# An antibody against a bacterial DUF6883 domain

The target was a bacterial DUF6883 domain-containing protein, possibly represented here by a single domain. Its site combined a helical stretch with a short strand and neighbouring loops, presenting acidic, polar and hydrophobic side chains.

Target sequence: MKLPNAEQLVVGREKIEDYLLNPTHRYGASKAHCFGQFGFRAEHWELLAQSLREHGQLHEVTKVKQSVFGPRYEVDGTLPAPDGRTPRVRTVWQHDRGQQLAPRLVTAYPLEEVEP

Starting antibody Fv: VH: EVQLQESGPSLVKPSQTLSLTCSVTGDSFSDAIWSWIRKFPGNKLEYMGYILSSGGTYYHPSLKSRISITRDTSKNQHYLQLSSVTTEDTATYYCANYSGSYWGEGTLVTVSA VL: DIVLTQSPATLSVTPGDSVSLSCRASQSIEEFIHWYQQKSHESPRLLIKYTSMLASGIPSRFSGSGSGTDFTLSINSVETEDFGMYFCQQYTSLPRTFGGGTKLEIK

Predicted structure:
Amino acid sequence: MKLPNAEQLVVGREKIEDYLLNPTHRYGASKAHCFGQFGFRAEHWELLAQSLREHGQLHEVTKVKQSVFGPRYEVDGTLPAPDGRTPRVRTVWQHDRGQQLAPRLVTAYPLEEVEP
Amino acid sequence: EVQLQESGPSLVKPSQTLSLTCSVTGDSFSDAIWSWIRKFPGNKLEYMGYILSSGGTYYHPSLKSRISITRDTSKNQHYLQLSSVTTEDTATYYCANYSGSYWGEGTLVTVSA
Amino acid sequence: DIVLTQSPATLSVTPGDSVSLSCRASQSIEEFIHWYQQKSHESPRLLIKYTSMLASGIPSRFSGSGSGTDFTLSINSVETEDFGMYFCQQYTSLPRTFGGGTKLEIK
Repeated sequence: MKLPNAEQLVVGREKIEDYLLNPTHRYGASKAHCFGQFGFRAEHWELLAQSLREHGQLHEVTKVKQSVFGPRYEVDGTLPAPDGRTPRVRTVWQHDRGQQLAPRLVTAYPLEEVEP
Repeated sequence: EVQLQESGPSLVKPSQTLSLTCSVTGDSFSDAIWSWIRKFPGNKLEYMGYILSSGGTYYHPSLKSRISITRDTSKNQHYLQLSSVTTEDTATYYCANYSGSYWGEGTLVTVSA
Repeated sequence: DIVLTQSPATLSVTPGDSVSLSCRASQSIEEFIHWYQQKSHESPRLLIKYTSMLASGIPSRFSGSGSGTDFTLSINSVETEDFGMYFCQQYTSLPRTFGGGTKLEIK
């Protein structure tokens, strides 16, 4: 099973810059540290955004949960990184019923510990 | 529908700078990542590099001293410059998006005295 | 640089034959491989993403498989429009690299 309308997945700039690559974010700092070690940089947010869209397009859904806003999907799989590594990553997607054609990214994080 | 088209001179003399333009039409690619690829005689393809919407670039290490990729977002155009060309730079040059789902038609550039 | 070796260099078949084209990587690229078709006087056309995922508008007679270092593009019942060049491309690491191509030609 793949994400619905995967060709149109939404990854917001603010999700990347203010959360996933923001080392001062209360809840995202550990994720920013991990993605930064793989070579992702906030000033080049477009590369992480594109990589996460491709991750959601290419890998199968591993979990579906219903929420008050519609289905929420988890997708597990490898993600090519700028430093040449391919960590296993979970992306989490929310499909808001009646508001958009494709799911939007909620969060992402490596599934394994990062070796420096 | 997204369309890409390369333009520029088809003949360049050795030691000069090859300059090409990629024009994008059909949709806004303001956040897109743009690539340049070339195909040599004999069907060898080389990924030359890309440019981000922010202006950040990646260049193939063998070209890094001679290549420049730039963009003008107001014109939806991206540019390739390759300096100090030799006959070994004779190739068909393509622009494409990063995923490879859209390619320009390609333009043959011949480097000859 | 990761080297991709495609074989055979040329494959001569008649329409209706089923064929397989090989791409071997010099080191593991996991599943991060694309396949392109290029006919004479045309630009490359994306056929297969991520080893086995058909690109938009590509007929189901095309399929891809493999992992690690060994990958295959298969065409079930070749049609006359399928003749041309086929290239694999890895996108595991930079620089992205292409194979040398396989020419599919009419017997």

The prefixes H: and L: mark the antibody's heavy and light chains, each numbered sequentially, and unprefixed residues belong to the target. All structures and outcomes here were computed, and none was measured in an assay.

## Mutant 1

H:Y98->R replaced a CDR-H3 tyrosine that lay against Q50 on the target's helix. The change was expected to weaken the complex greatly relative to the starting design. No reliable pose emerged. A flexible, charged arginine probably could not supply the flat surface of the ring.

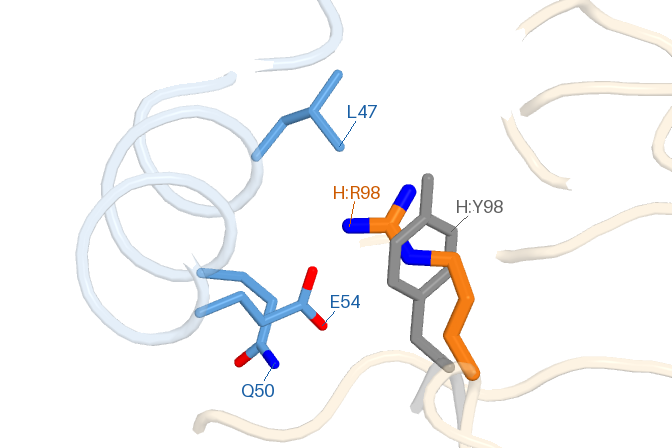
H:Y98->R overlaid on the starting pose near L47, Q50 and E54, with the old side chain gray, the new one orange and target residues blue. Dashes in these pictures mark polar contacts in a single prediction; some don't hold up in repeat predictions, and the text doesn't count them.

## Mutant 2

Four changes came together: H:S54->Q, L:E30->A, L:F32->H and L:S93->A. H:S54 had hydrogen-bonded to E46 through backbone and side chain, and L:E30 to T86. L:F32 had rested on T78, P80 and T86, while L:S93 grazed G84.

Predicted binding was on par with that of the starting design, which was retained. H:Q54 kept only the backbone bond, and L:A30 touched T86 without bonding. L:H32 preserved the ring's packing and added a hydrogen bond to T78, while L:A93 still grazed G84. Gains and losses may have cancelled.

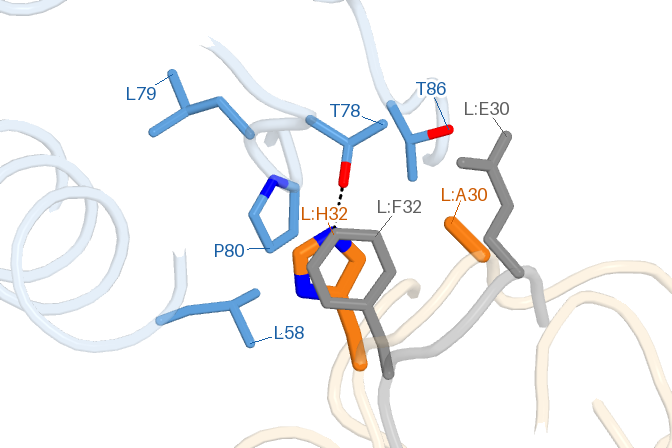
L:F32->H and L:E30->A with L58, T78, L79, P80 and T86.

## Mutant 3

H:D31->S shortened a CDR-H1 aspartate that leaned on W45. Modelled binding was severely impaired, and the antibody could not be placed with confidence. Serine may have covered too little of the tryptophan, or the negative charge may have mattered.

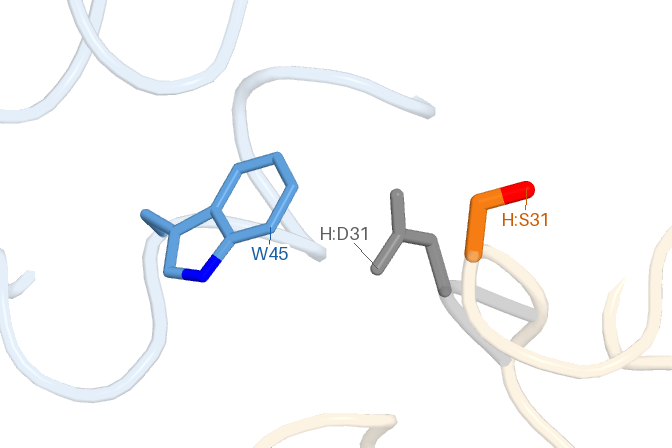
H:D31->S beside W45.

## Mutant 4

H:Y98->S exchanged the ring lying on Q50 for a small polar group. With it in place, predicted binding fell steeply and the pose became uncertain. Since neither serine nor arginine could stand in, the aromatic ring itself probably counted.

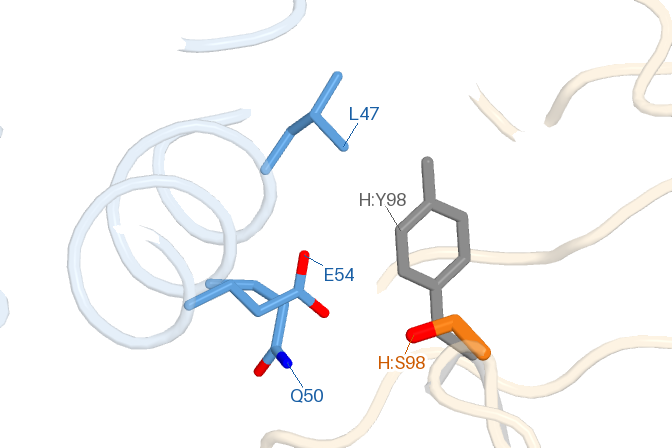
H:Y98->S overlaid on the starting pose near L47, Q50 and E54.

## Mutant 5

H:S99->H enlarged a CDR-H3 residue that only brushed Q50 and E54. In the prediction, it appeared to impair binding greatly, leaving no dependable arrangement of the complex. There was perhaps too little room beside the helix for an imidazole ring.

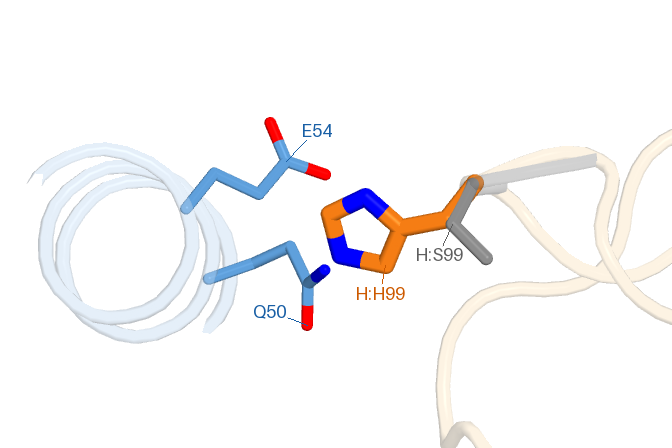
H:S99->H overlaid on the starting pose near Q50 and E54.

## Mutant 6

L:Y50->H altered a CDR-L2 tyrosine that covered L58 and H59 and hydrogen-bonded to the latter. The change was expected to weaken the complex, though less drastically than the preceding one. The pose was unresolved. Histidine, shorter and more polar, was probably a poorer partner for the leucine.

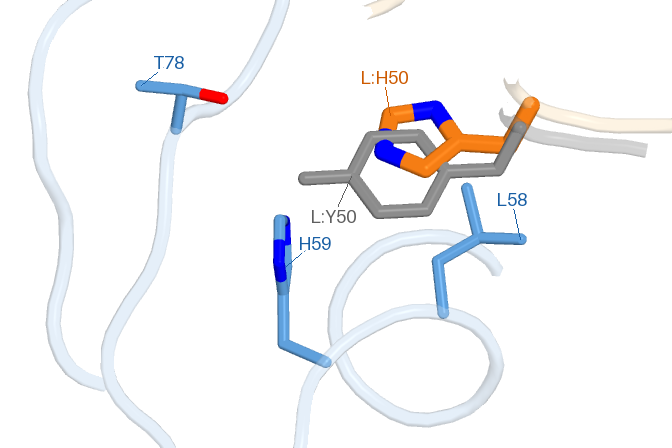
L:Y50->H with L58, H59 and T78.

## Mutant 7

H:L52->Y put an aromatic ring where a CDR-H2 leucine met H44 and E46. Computed binding was far worse than that of the starting design, still the best design so far. No trustworthy pose was found, and the long, rigid tyrosine may have crowded the start of the helix.

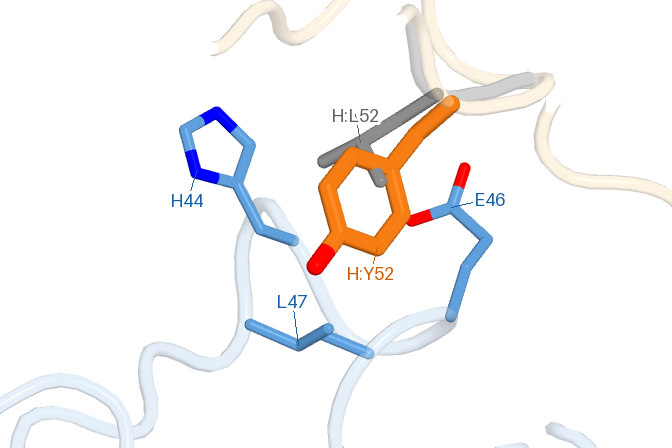
H:L52->Y overlaid on the starting pose near H44, E46 and L47.

## Mutant 8

H:S54->T added a methyl group to the serine bonded to E46. Predicted binding was badly impaired, with no settled pose. Glutamine had been tolerated here among other changes, so size alone was an unlikely cause. Threonine branches next to the backbone, which may have disturbed the loop's approach to E46.

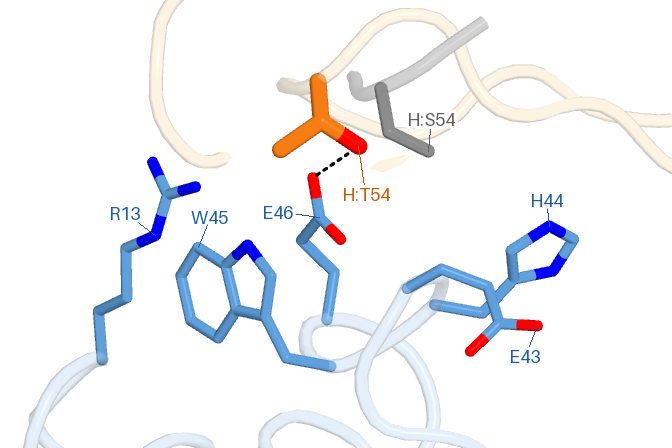
H:S54->T with R13, E43, H44, W45 and E46.

## Mutant 9

H:L52->T placed a small hydroxyl-bearing residue at the position that contacted H44 and E46. With it in place, predicted binding rose, and this mutant became the best design so far.

H:T52 still packed against E46 and now hydrogen-bonded to it. H:Y50 took over the contact with H44 and formed a hydrogen bond there, although L:Y50 lost its bond to H59. A compact donor probably suited the carboxylate better than leucine or the bulky tyrosine, while leaving room for H:Y50.

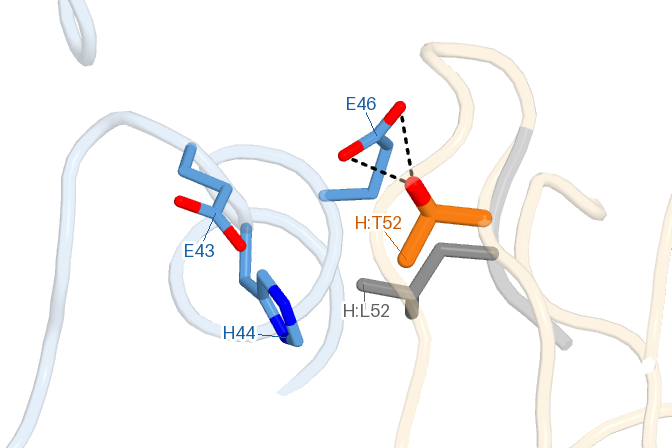
H:L52->T with E43, H44 and E46.

## Mutant 10

L:I29->V trimmed a CDR-L1 residue that had no lasting contact with the target. It appeared to have essentially no effect on modelled binding and was not kept. Valine likewise stayed clear of the target, consistent with a conservative change outside the interface.

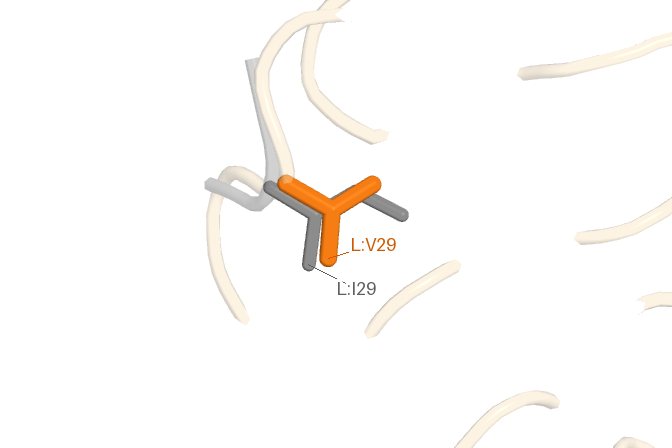
L:I29->V, with no target residue near enough to show.

## Mutant 11

L:E31->Q removed a negative charge from CDR-L1, at another position without persistent target contacts. The change was expected to strengthen the complex, and it was carried forward with H:L52->T. Glutamine made no steady contact either, so the contacts did not explain the gain. Weaker long-range repulsion from acidic target residues was one possibility.

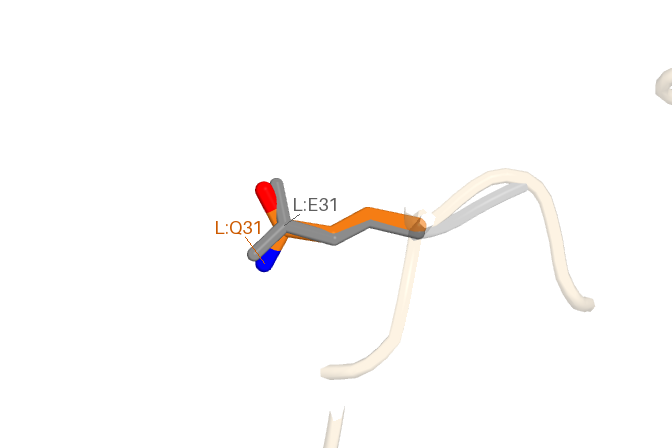
L:E31->Q, with no target residue near enough to show.

## Mutant 12

This mutant combined H:T57->N, L:F32->L, L:Y50->Q and L:L94->V. H:T57 had grazed H44, and L:L94 had no regular partner. L:F32 had covered T78, L79, P80 and T86, and L:Y50 had covered L58 and H59.

Predicted binding was far worse than that of the best design so far, and no convincing pose remained. Losing both aromatic rings was a plausible cause, but no change could be blamed individually.

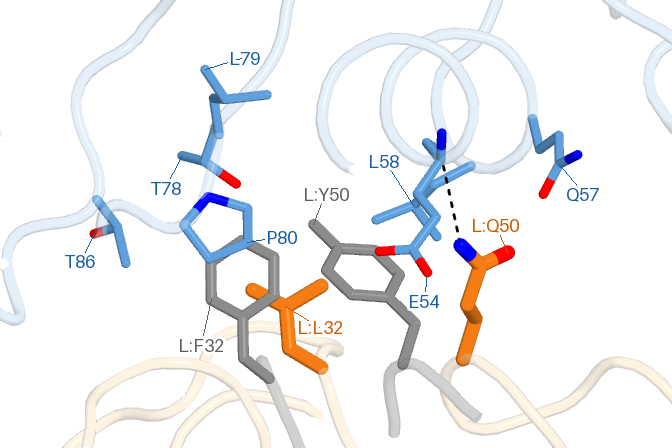
L:F32->L and L:Y50->Q with L58, T78, L79, P80 and T86.

## Mutant 13

H:T57->A reduced the CDR-H2 threonine at the edge of H44. Computed binding was preserved, and the best design so far stayed as it was. Alanine touched H44 just as lightly, suggesting that the hydroxyl had contributed little.

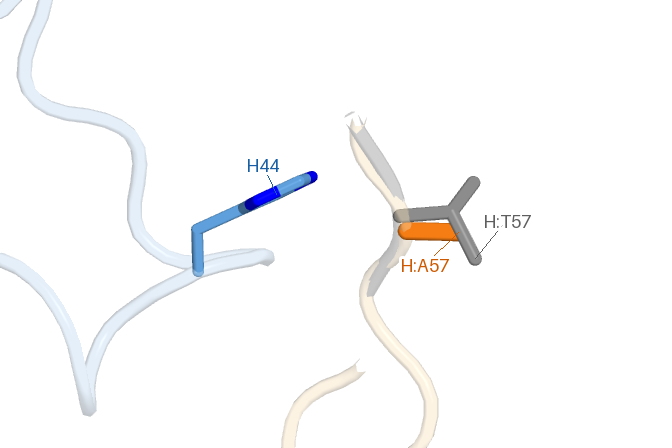
H:T57->A beside H44.

## Mutant 14

Alanines entered through H:G56->A, H:T57->A, H:S99->A and L:S93->A. The original residues had made only glancing contacts: H:G56 with E43 and H44, H:T57 with H44, H:S99 with Q50 and E54, and L:S93 with G84. With these changes in place, predicted binding rose, and all four were carried forward.

H:A56 now packed against H44, while H:A57 still skimmed H44 and H:A99 skimmed Q50. L:A93 lay lightly along the loop from A81 to G84. Nearby, L:T92 met G84, and L:L94 settled on P82 with a hydrogen bond between their backbones, although L:Y91 lost its contact with P80. Small side chains may have allowed a closer fit. H:T57->A had been neutral alone, and the gain could not be assigned to any single change.

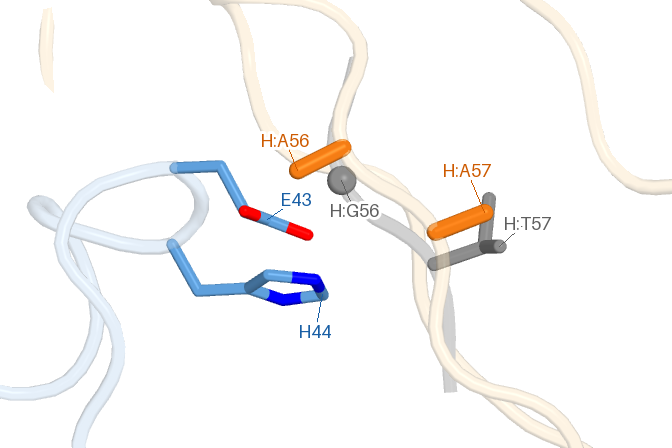
H:G56->A and H:T57->A with E43 and H44.

## Mutant 15

H:D31->Y, H:Y98->S, L:S28->N and L:F32->D were made together. By now H:D31 formed a salt bridge with R53 besides touching W45, and H:Y98 lay on L47 and Q50. L:S28 had no steady partner, while L:F32 covered T78, L79, P80 and T86.

The combination appeared to impair modelled binding severely and was discarded. No pose could be trusted. H:Y98->S had already been damaging alone, and losing the salt bridge or placing a carboxylate against P80 may have added to the cost.

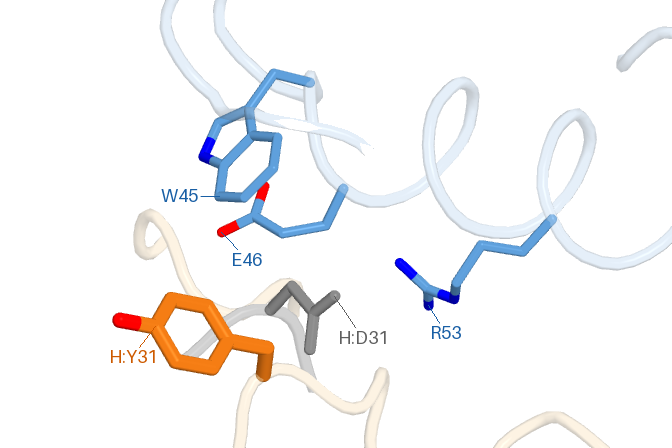
H:D31->Y overlaid on the earlier pose near W45, E46 and R53.

## The resulting design

Mutant 14 was the best overall, carrying H:L52->T, H:G56->A, H:T57->A, H:S99->A, L:E31->Q and L:S93->A. It was predicted to bind far better than the starting antibody, with a confidently modelled interface.

Final sequence: VH: EVQLQESGPSLVKPSQTLSLTCSVTGDSFSDAIWSWIRKFPGNKLEYMGYITSSGAAYYHPSLKSRISITRDTSKNQHYLQLSSVTTEDTATYYCANYAGSYWGEGTLVTVSA VL: DIVLTQSPATLSVTPGDSVSLSCRASQSIEQFIHWYQQKSHESPRLLIKYTSMLASGIPSRFSGSGSGTDFTLSINSVETEDFGMYFCQQYTALPRTFGGGTKLEIK

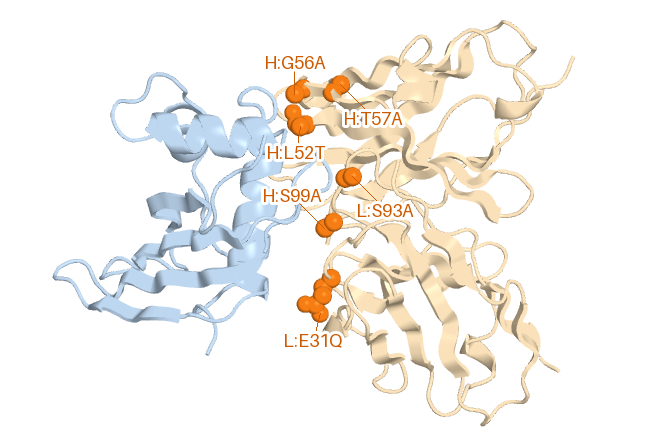
The whole final complex, with the target pale blue, the antibody pale orange and side chains differing from the start as orange spheres.

## What the target asked of a binder

Around the helix, the predictions favored small hydrogen-bond donors facing E46, namely H:T52 and H:S54, with H:Y50 bonding to H44 and H:I33 packing on E46 and L47. They also favored aspartate at H:31, beside W45 and R53, and tyrosine at H:98, over L47 and Q50.

On the light chain, they favored rings: L:Y50 against L58 and H59, and L:F32 across T78, L79, P80 and T86, where histidine was tolerated in combination. L:T92 and L:L94 held the loop at G84 and P82. Neutral glutamine was preferred to glutamate at L:31, and alanines at H:56, H:57, H:99 and L:93 were favored as a group.

The predictions argued against bulky rings at H:52 or H:99, threonine at H:54, serine at H:31, histidine at L:50, and giving up the ring at H:98.